# Mutations in a nanobody against a Nocardiopsis recombinase domain

The binder covers a surface of helices, loops and neighbouring strands that presents a mixture of nonpolar, polar and charged groups. This surface belongs to the target, a resolvase/invertase-type recombinase catalytic domain-containing protein from Nocardiopsis. All structures and outcomes here are computed predictions about the binding interface, not measurements.

Target sequence: MTPLASRPLAYGYMRIIGVGDRFRMTLLHRQMSAFARGQEFTLGQVFVEVPTCRESSFERLVSRLKQGDATELIVPTLDHFTRFPSLQEGVVAQIEALGVTVWVVGD

Starting nanobody (VHH) sequence: EVQLVESGGGLVQPGRSLTLSCAASGFTISNYIMGWYRQAPGKQRELVAAILREVTDYADSVKGRFTISRDNAKNSIYLQMNSLRPEDTALYYCAAETIGTGRRYWGQGTQVTVSS

Predicted structure:
């Protein structure tokens, strides 16, 4: 078992759409927490994208990843990054270029 | 402050080639899903090609004929259109889409007309 002080730090990312998404957000957060625990990661901040918000949570996530504290990123599915399935690999490649491994919980 | 300026449209004969350019300002294209869309009269705007890093996506109708590319140093994207057909006649738009939110920014478009 990895000692807590040496466990990789993971962030999470999810996109929430529409009214009533608090339940879905809670469910996804619990799934990410369970995944992180199973991988022996420390789960840090989960960045939540709200499309109607002016500020981009994805840009904030990238800025935080560039700081180098986290080595892991957990997402429910890759469609949270973009609606273009063929370009989801491009988003993963962008994040992995920062030295971060992307983990998909829902598959 | 975000601007996308397309250029390179024109009138060409079927079977010929044309290259469209899109210069972006007010943001760095490397962090966006960049794309070309087109709209023929009376039709909805449709995706032609999109690019993020080295990964591309094409509409079925243009695969093998059109190539999207980008030049991060010039903050620009391009669309090489080969073997043009009358069906490719449309107003072509450059677009930038944010990752996550999916917010799109549009240029004003450049007309491509393929006719004998």
């Amino acid at each position: 078992m990895t000692p807590l002080a040496s466990r990789p730090l993971a962030y999470g990312y999810m996109r929430i759409i529409g009214v009533g998404d608090r339940f879905r957000m809670t469910l996804l957060h619990r799934q990410m927490s369970a995944f992180a625990r199973g991988q022996e990661f420390t789960l840090g901040q989960v960045f939540v994208e709200v499309p109607t918000c002016r500020e981009s949570s994805f840009e904030r996530l990238v800025s935080r990843l560039k700081q180098g504290d986290a080595t892991e990123l957990i997402v429910p599915t890759l469609d949270h990054f973009t609606r273009f399935p063929s370009l989801q690999e491009g988003v993963v490649a962008q994040i992995e270029a920062l030295g971060v491994t992307v983990w998909v919980v829902g598959d | 402050e975000v601007q996308l300026v397309e250029s390179g449209g024109g009138l060409v004969q079927p079977g010929r080639s044309l290259t469209l350019s899109c210069a972006a300002s007010g943001f760095t294209i490397s962090n966006y899903i960049m794309g070309w869309y087109r709209q023929a009269p009376g039709k909805q705007r449709e995706l032609v090609a999109a690019i993020l890093r080295e990964v591309t996506d094409y509409a079925d109708s243009v695969k093998g004929r059109f190539t999207i590319s980008r030049d991060n140093a010039k903050n620009s994207i391009y669309l090489q259109m080969n073997s043009l057909r009358p069906e490719d006649t449309a107003l072509y738009y450059c677009a930038a889409e944010t990752i996550g939110t999916g917010r799109r920014y549009w240029g004003q478009g450049t007309q491509v007309t393929v006719s004998s």

Numbering is sequential along each chain and follows no antibody scheme. Each trial makes one mutation in the working design, the best binder up to that point.

## Trial 1: threonine in place of Ile99

In the predictions, threonine in place of Ile99 appears to compromise binding severely. This CDR3 isoleucine rests against target Phe58, Phe81 and Val91, whereas the variant cannot be placed reliably on the target. A smaller, polar side chain probably suits this hydrophobic cluster poorly. Ile99 stays.

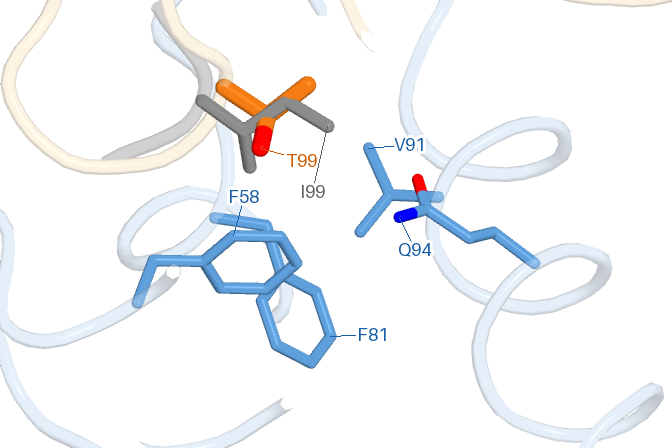
Threonine (orange) in place of Ile99 (gray), with target Phe58, Phe81, Val91 and Gln94 (blue). Throughout, dashed lines are the polar contacts of just the one model drawn; the text goes by what most predictions agree on, which may be fewer bonds.

## Trial 2: arginine in place of Ile33

Arginine in place of Ile33 is predicted to reduce affinity sharply relative to the working design. The CDR1 isoleucine contacts target Thr82, Phe84 and Leu87, and no dependable complex emerges after the mutation. This largely nonpolar patch likely cannot accommodate a long, charged side chain. Ile33 is retained.

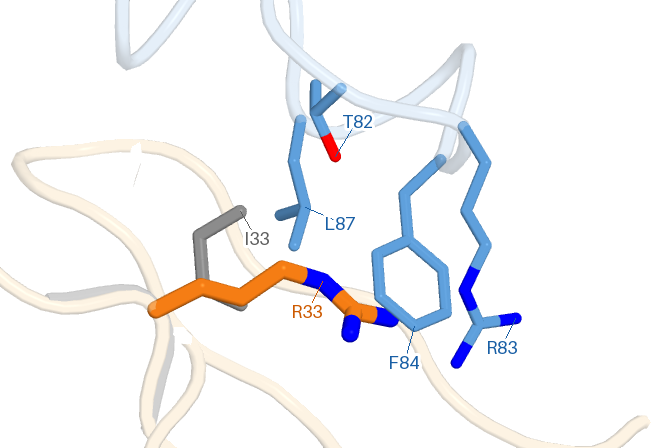
Arginine in place of Ile33, overlaid on the earlier design's pose, with target Thr82, Arg83, Phe84 and Leu87.

## Trial 3: phenylalanine in place of Tyr32

With phenylalanine in place of Tyr32, the modelled interaction keeps about the strength of the working design. The CDR1 tyrosine only grazes target Glu59, and phenylalanine finds no consistent partner, so the hydroxyl seems to contribute little. The working design keeps Tyr32.

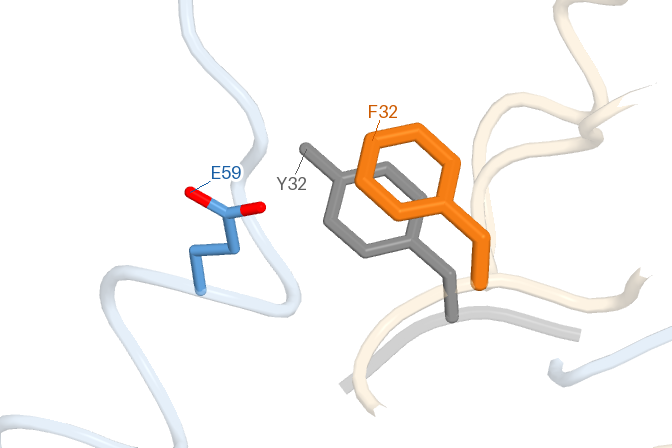
Phenylalanine in place of Tyr32, with target Glu59.

## Trial 4: glycine in place of Glu97

The variant with glycine in place of Glu97 falls far below the working design in predicted binding. The CDR3 glutamate forms a salt bridge with target Arg83, while the variant's binding mode is uncertain. Glycine removes both charge and bulk and loosens the backbone, and this trial cannot separate those effects. Glu97 stays.

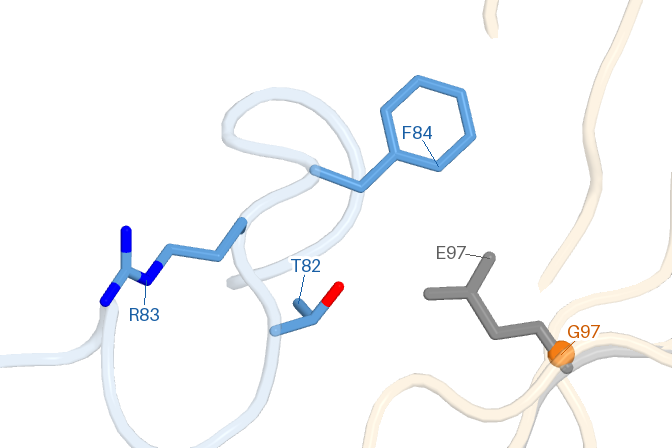
Glycine in place of Glu97, with target Thr82, Arg83 and Phe84.

## Trial 5: glutamate in place of Asp57

By computation, glutamate in place of Asp57 appears to boost binding. The CDR2 aspartate hydrogen-bonds to target Ser86 and lies against that serine and Leu87. Glutamate keeps the Ser86 interactions, adds a hydrogen bond to its backbone, and touches target Phe84 instead of Leu87. The extra methylene plausibly lets the same charge reach a better position. Glu57 enters the working design.

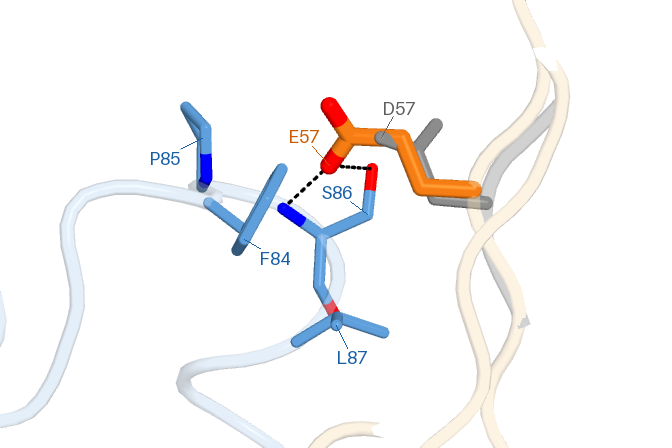
Glutamate in place of Asp57, with target Phe84, Pro85, Ser86 and Leu87.

## Trial 6: glycine in place of Arg53

Glycine in place of Arg53 is predicted to enhance affinity over the working design. The CDR2 arginine leans on target Gln94. Glycine hardly reaches that residue, but the binder's neighbouring Leu52 now contacts it. Removing the long side chain may let the loop settle more favorably against the helix. Gly53 is carried forward with Glu57.

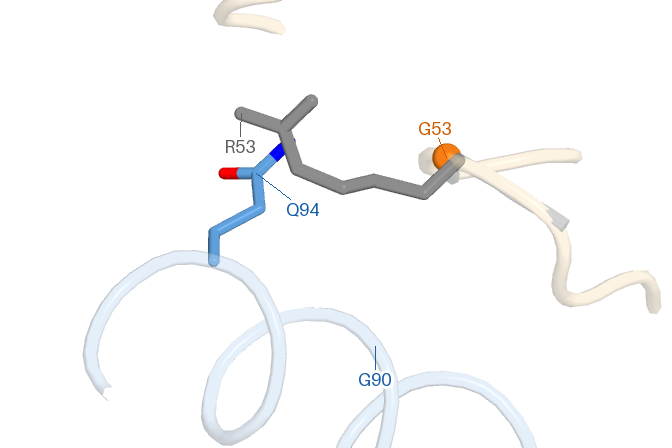
Glycine in place of Arg53, with target Gly90 and Gln94.

## Trial 7: tyrosine in place of Gly100

With tyrosine in place of Gly100, the modelled interaction loses much of its strength. The backbone of this CDR3 glycine hydrogen-bonds to target Arg15 and to the backbone of target Phe81. The variant has no trustworthy placement, probably because so close an approach leaves no room for a ring. Gly100 is retained.

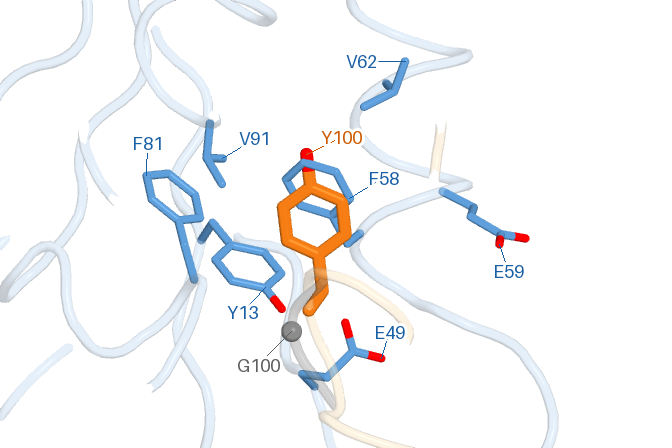
Tyrosine in place of Gly100, overlaid on the earlier design's pose, with target residues including Tyr13, Glu49, Phe58 and Phe81.

## Trial 8: proline in place of Arg103

The variant with proline in place of Arg103 underperforms the working design in predicted binding. The CDR3 arginine hydrogen-bonds to the target backbone at Pro51 and Cys53, whereas proline, which has no donor, merely brushes target Arg83. Binder Ile33 also loses contact with target Thr82.

These losses apparently outweigh the gains elsewhere: binder Val55 meets target Ser86, and binder Arg104 leaves the like charge of target Arg83 and bonds to the backbone of target Arg54. Arg103 stays.

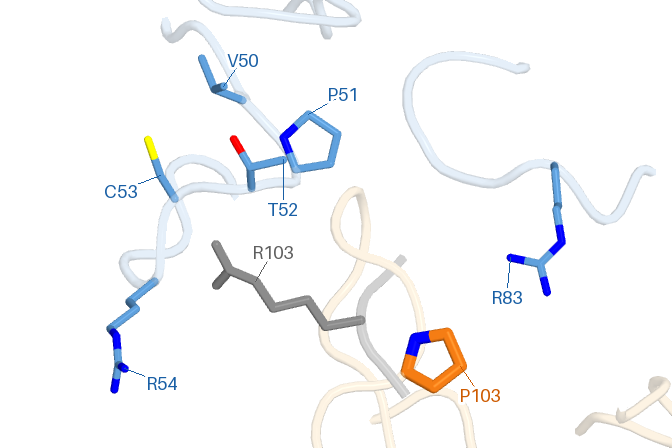
Proline in place of Arg103, with target residues including Pro51, Cys53, Arg54 and Arg83.

## Trial 9: phenylalanine in place of Glu97

In the model, phenylalanine in place of Glu97 appears to compromise binding severely. The ring contacts target Phe84, but target Arg83 loses both its salt bridge and its hydrogen bond from the binder's framework Tyr37. Binder Arg104 is no longer near Arg83, yet any relief of repulsion does not compensate. The lost polar contacts, the ring's bulk or both may be responsible. Glu97 remains.

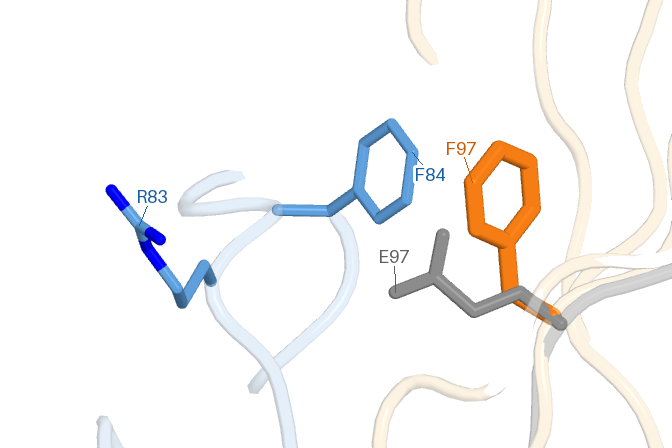
Phenylalanine in place of Glu97, with target Arg83 and Phe84.

## Trial 10: phenylalanine in place of Val55

Phenylalanine in place of Val55 is expected to enhance affinity compared with the working design. The CDR2 valine sits on target Leu87 and Gly90, and the ring keeps both contacts while extending to Glu89. Because target Gly90 has no side chain, the helix probably offers an open surface for a broad aromatic group. Binder Leu52 gives up its contact with target Gln94. Phe55 joins Gly53 and Glu57.

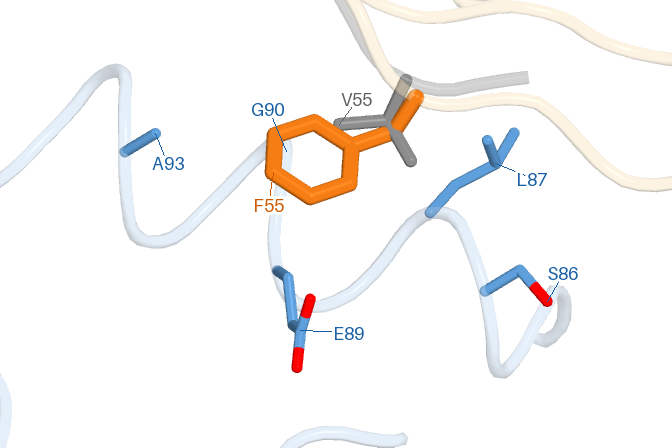
Phenylalanine in place of Val55, with target Ser86, Leu87, Glu89, Gly90 and Ala93.

## Trial 11: isoleucine in place of Glu97

With isoleucine in place of Glu97, the computed interaction roughly matches that of the working design. Like phenylalanine, isoleucine contacts target Phe84, while target Arg83 loses the salt bridge, the bond from binder Tyr37 and the nearby charge of binder Arg104. Binder Glu57 also gains contact with target Leu87.

The salt bridge therefore seems replaceable, perhaps because a medium-sized branched side chain fills space that glycine leaves empty and phenylalanine crowds. Those earlier variants lack Phe55, however, so the comparison is imperfect. The working design keeps Glu97.

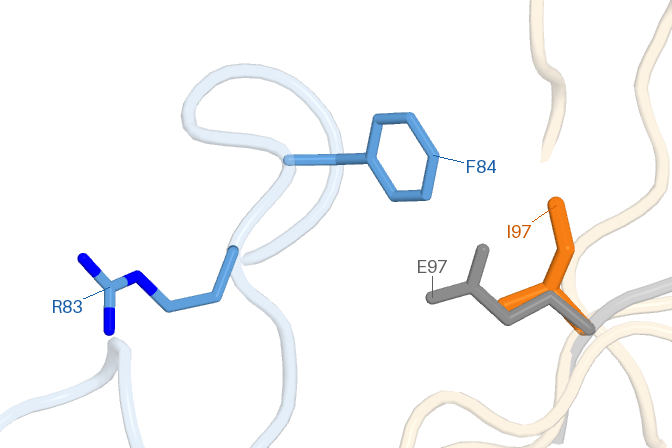
Isoleucine in place of Glu97, with target Arg83 and Phe84.

## Trial 12: leucine in place of Ile99

The variant with leucine in place of Ile99 trails the working design in predicted binding. Leucine still touches target Phe58 but loses Phe81 and Val91, and binder Ile33 parts from target Thr82. The two isomers are similarly hydrophobic, so the position of the branch likely determines the fit. Ile99 stays.

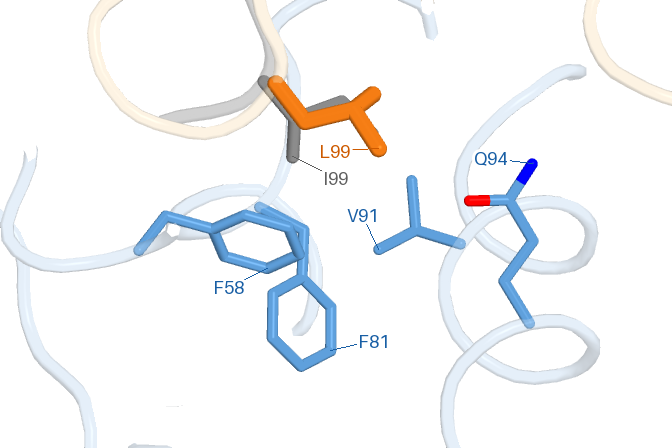
Leucine in place of Ile99, with target Phe58, Phe81, Val91 and Gln94.

## Trial 13: glycine in place of Arg103

As modelled, glycine in place of Arg103 appears to weaken binding. The hydrogen bonds to the target backbone at Pro51 and Cys53 disappear, and glycine makes no lasting contact of its own. Together with the proline result, this suggests that arginine's reach and donor groups help hold that target loop. Arg103 is retained.

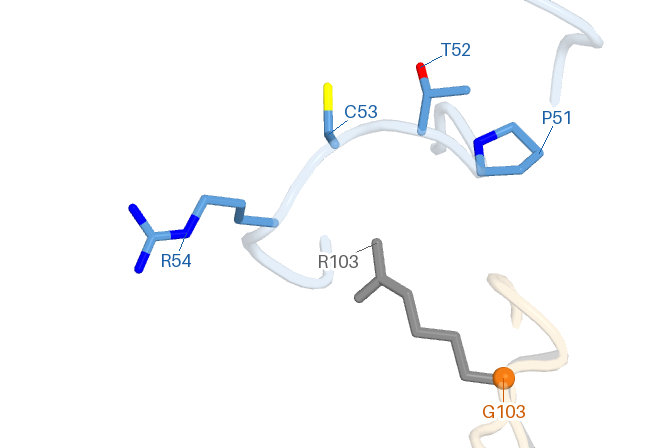
Glycine in place of Arg103, with target Pro51, Thr52, Cys53 and Arg54.

## Trial 14: methionine in place of Leu52

Methionine in place of Leu52 is predicted to reduce affinity greatly. It keeps the CDR2 leucine's contacts with target Leu87, Gly90 and Val91 and adds Gln94, while binder Tyr32 gains a hydrogen bond to target Glu59. However, binder Ala50 separates from target Phe84, and binder Glu57 loses its packing against target Ser86 and its bond to that residue's backbone. The longer side chain may displace CDR2, although the contacts do not fully explain so large a drop. Leu52 stays.

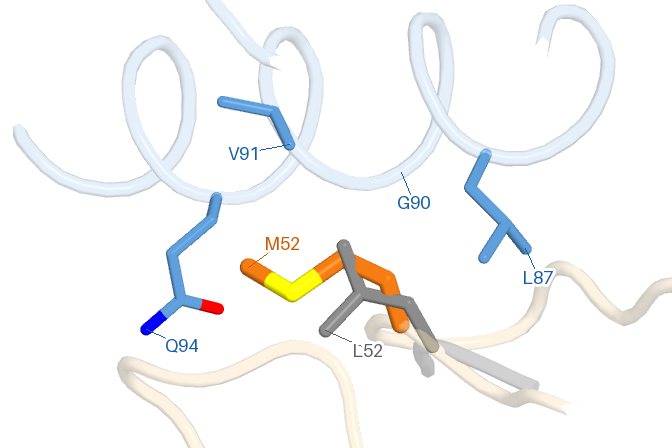
Methionine in place of Leu52, with target Leu87, Gly90, Val91 and Gln94.

## Trial 15: alanine in place of Gly100

With alanine in place of Gly100, the modelled interaction loses strength against the working design. The backbone hydrogen bonds to target Arg15 and Phe81 persist, and alanine adds contacts with target Tyr13 and Phe58. Yet binder Ile99 loses target Phe81, and binder Ile33 loses target Thr82. Even a methyl group seems to disturb the neighbouring packing, consistent with the larger penalty for tyrosine. Gly100 remains.

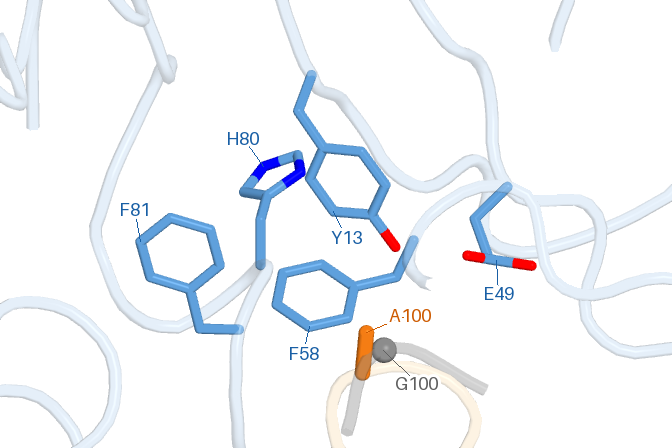
Alanine in place of Gly100, with target Tyr13, Glu49, Phe58, His80 and Phe81.

## Trial 16: tyrosine in place of Ile99

The variant with tyrosine in place of Ile99 greatly underperforms the working design in predicted binding. Tyrosine contacts target Phe58 and hydrogen-bonds to target Gln94, but abandons Phe81 and Val91. The new polar bond apparently cannot replace a close fit in the hydrophobic cluster. Ile99 is retained.

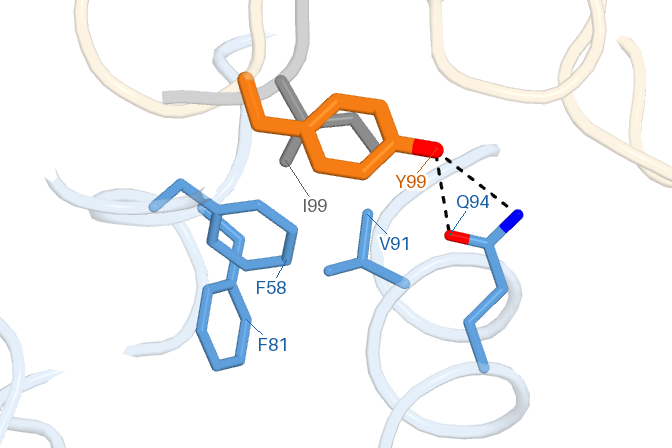
Tyrosine in place of Ile99, with target Phe58, Phe81, Val91 and Gln94.

## The design with Gly53, Phe55 and Glu57

The best design overall carries three CDR2 mutations: glycine in place of Arg53, phenylalanine in place of Val55 and glutamate in place of Asp57. Its predicted binding is far better than that of the starting nanobody, and its interface is modelled with confidence.

Final sequence: EVQLVESGGGLVQPGRSLTLSCAASGFTISNYIMGWYRQAPGKQRELVAAILGEFTEYADSVKGRFTISRDNAKNSIYLQMNSLRPEDTALYYCAAETIGTGRRYWGQGTQVTVSS

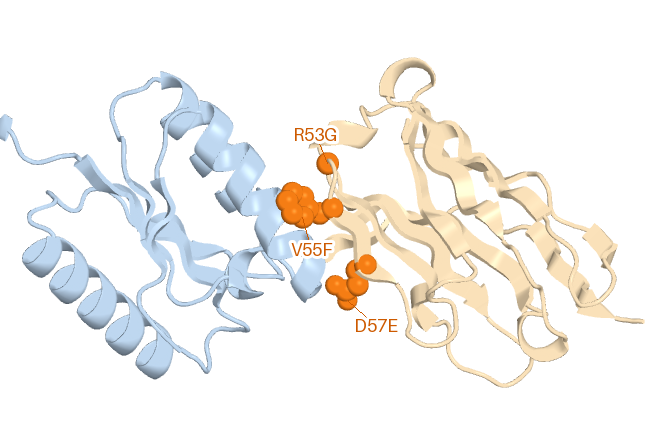
The whole final complex, with the target in pale blue, the binder in pale orange and the side chains that differ from the start as orange spheres.

## What this target wants from a binder

The predictions favor closely fitted nonpolar side chains at the centre of the interface: binder Ile99 against target Phe58, Phe81 and Val91, binder Ile33 against target Thr82, Phe84 and Leu87, and binder Leu52 against target Leu87, Gly90 and Val91. In CDR3 they also favor glycine at 100, where the two backbones meet, and arginine at 103 to reach the target backbone. Binder position 97 accepts either glutamate paired with target Arg83 or isoleucine against target Phe84.

The predicted gains lie in CDR2, along the target helix running from Ser86 to Gln94. They come from glycine at 53, an aromatic ring at 55 and the longer acidic side chain at 57.

The predictions argue against arginine at binder position 33, glycine or phenylalanine at 97, threonine or tyrosine at 99, added bulk at 100 and loss of the donor side chain at 103. They also disfavor seemingly conservative changes in shape, such as leucine at 99 or methionine at 52, even when new contacts form.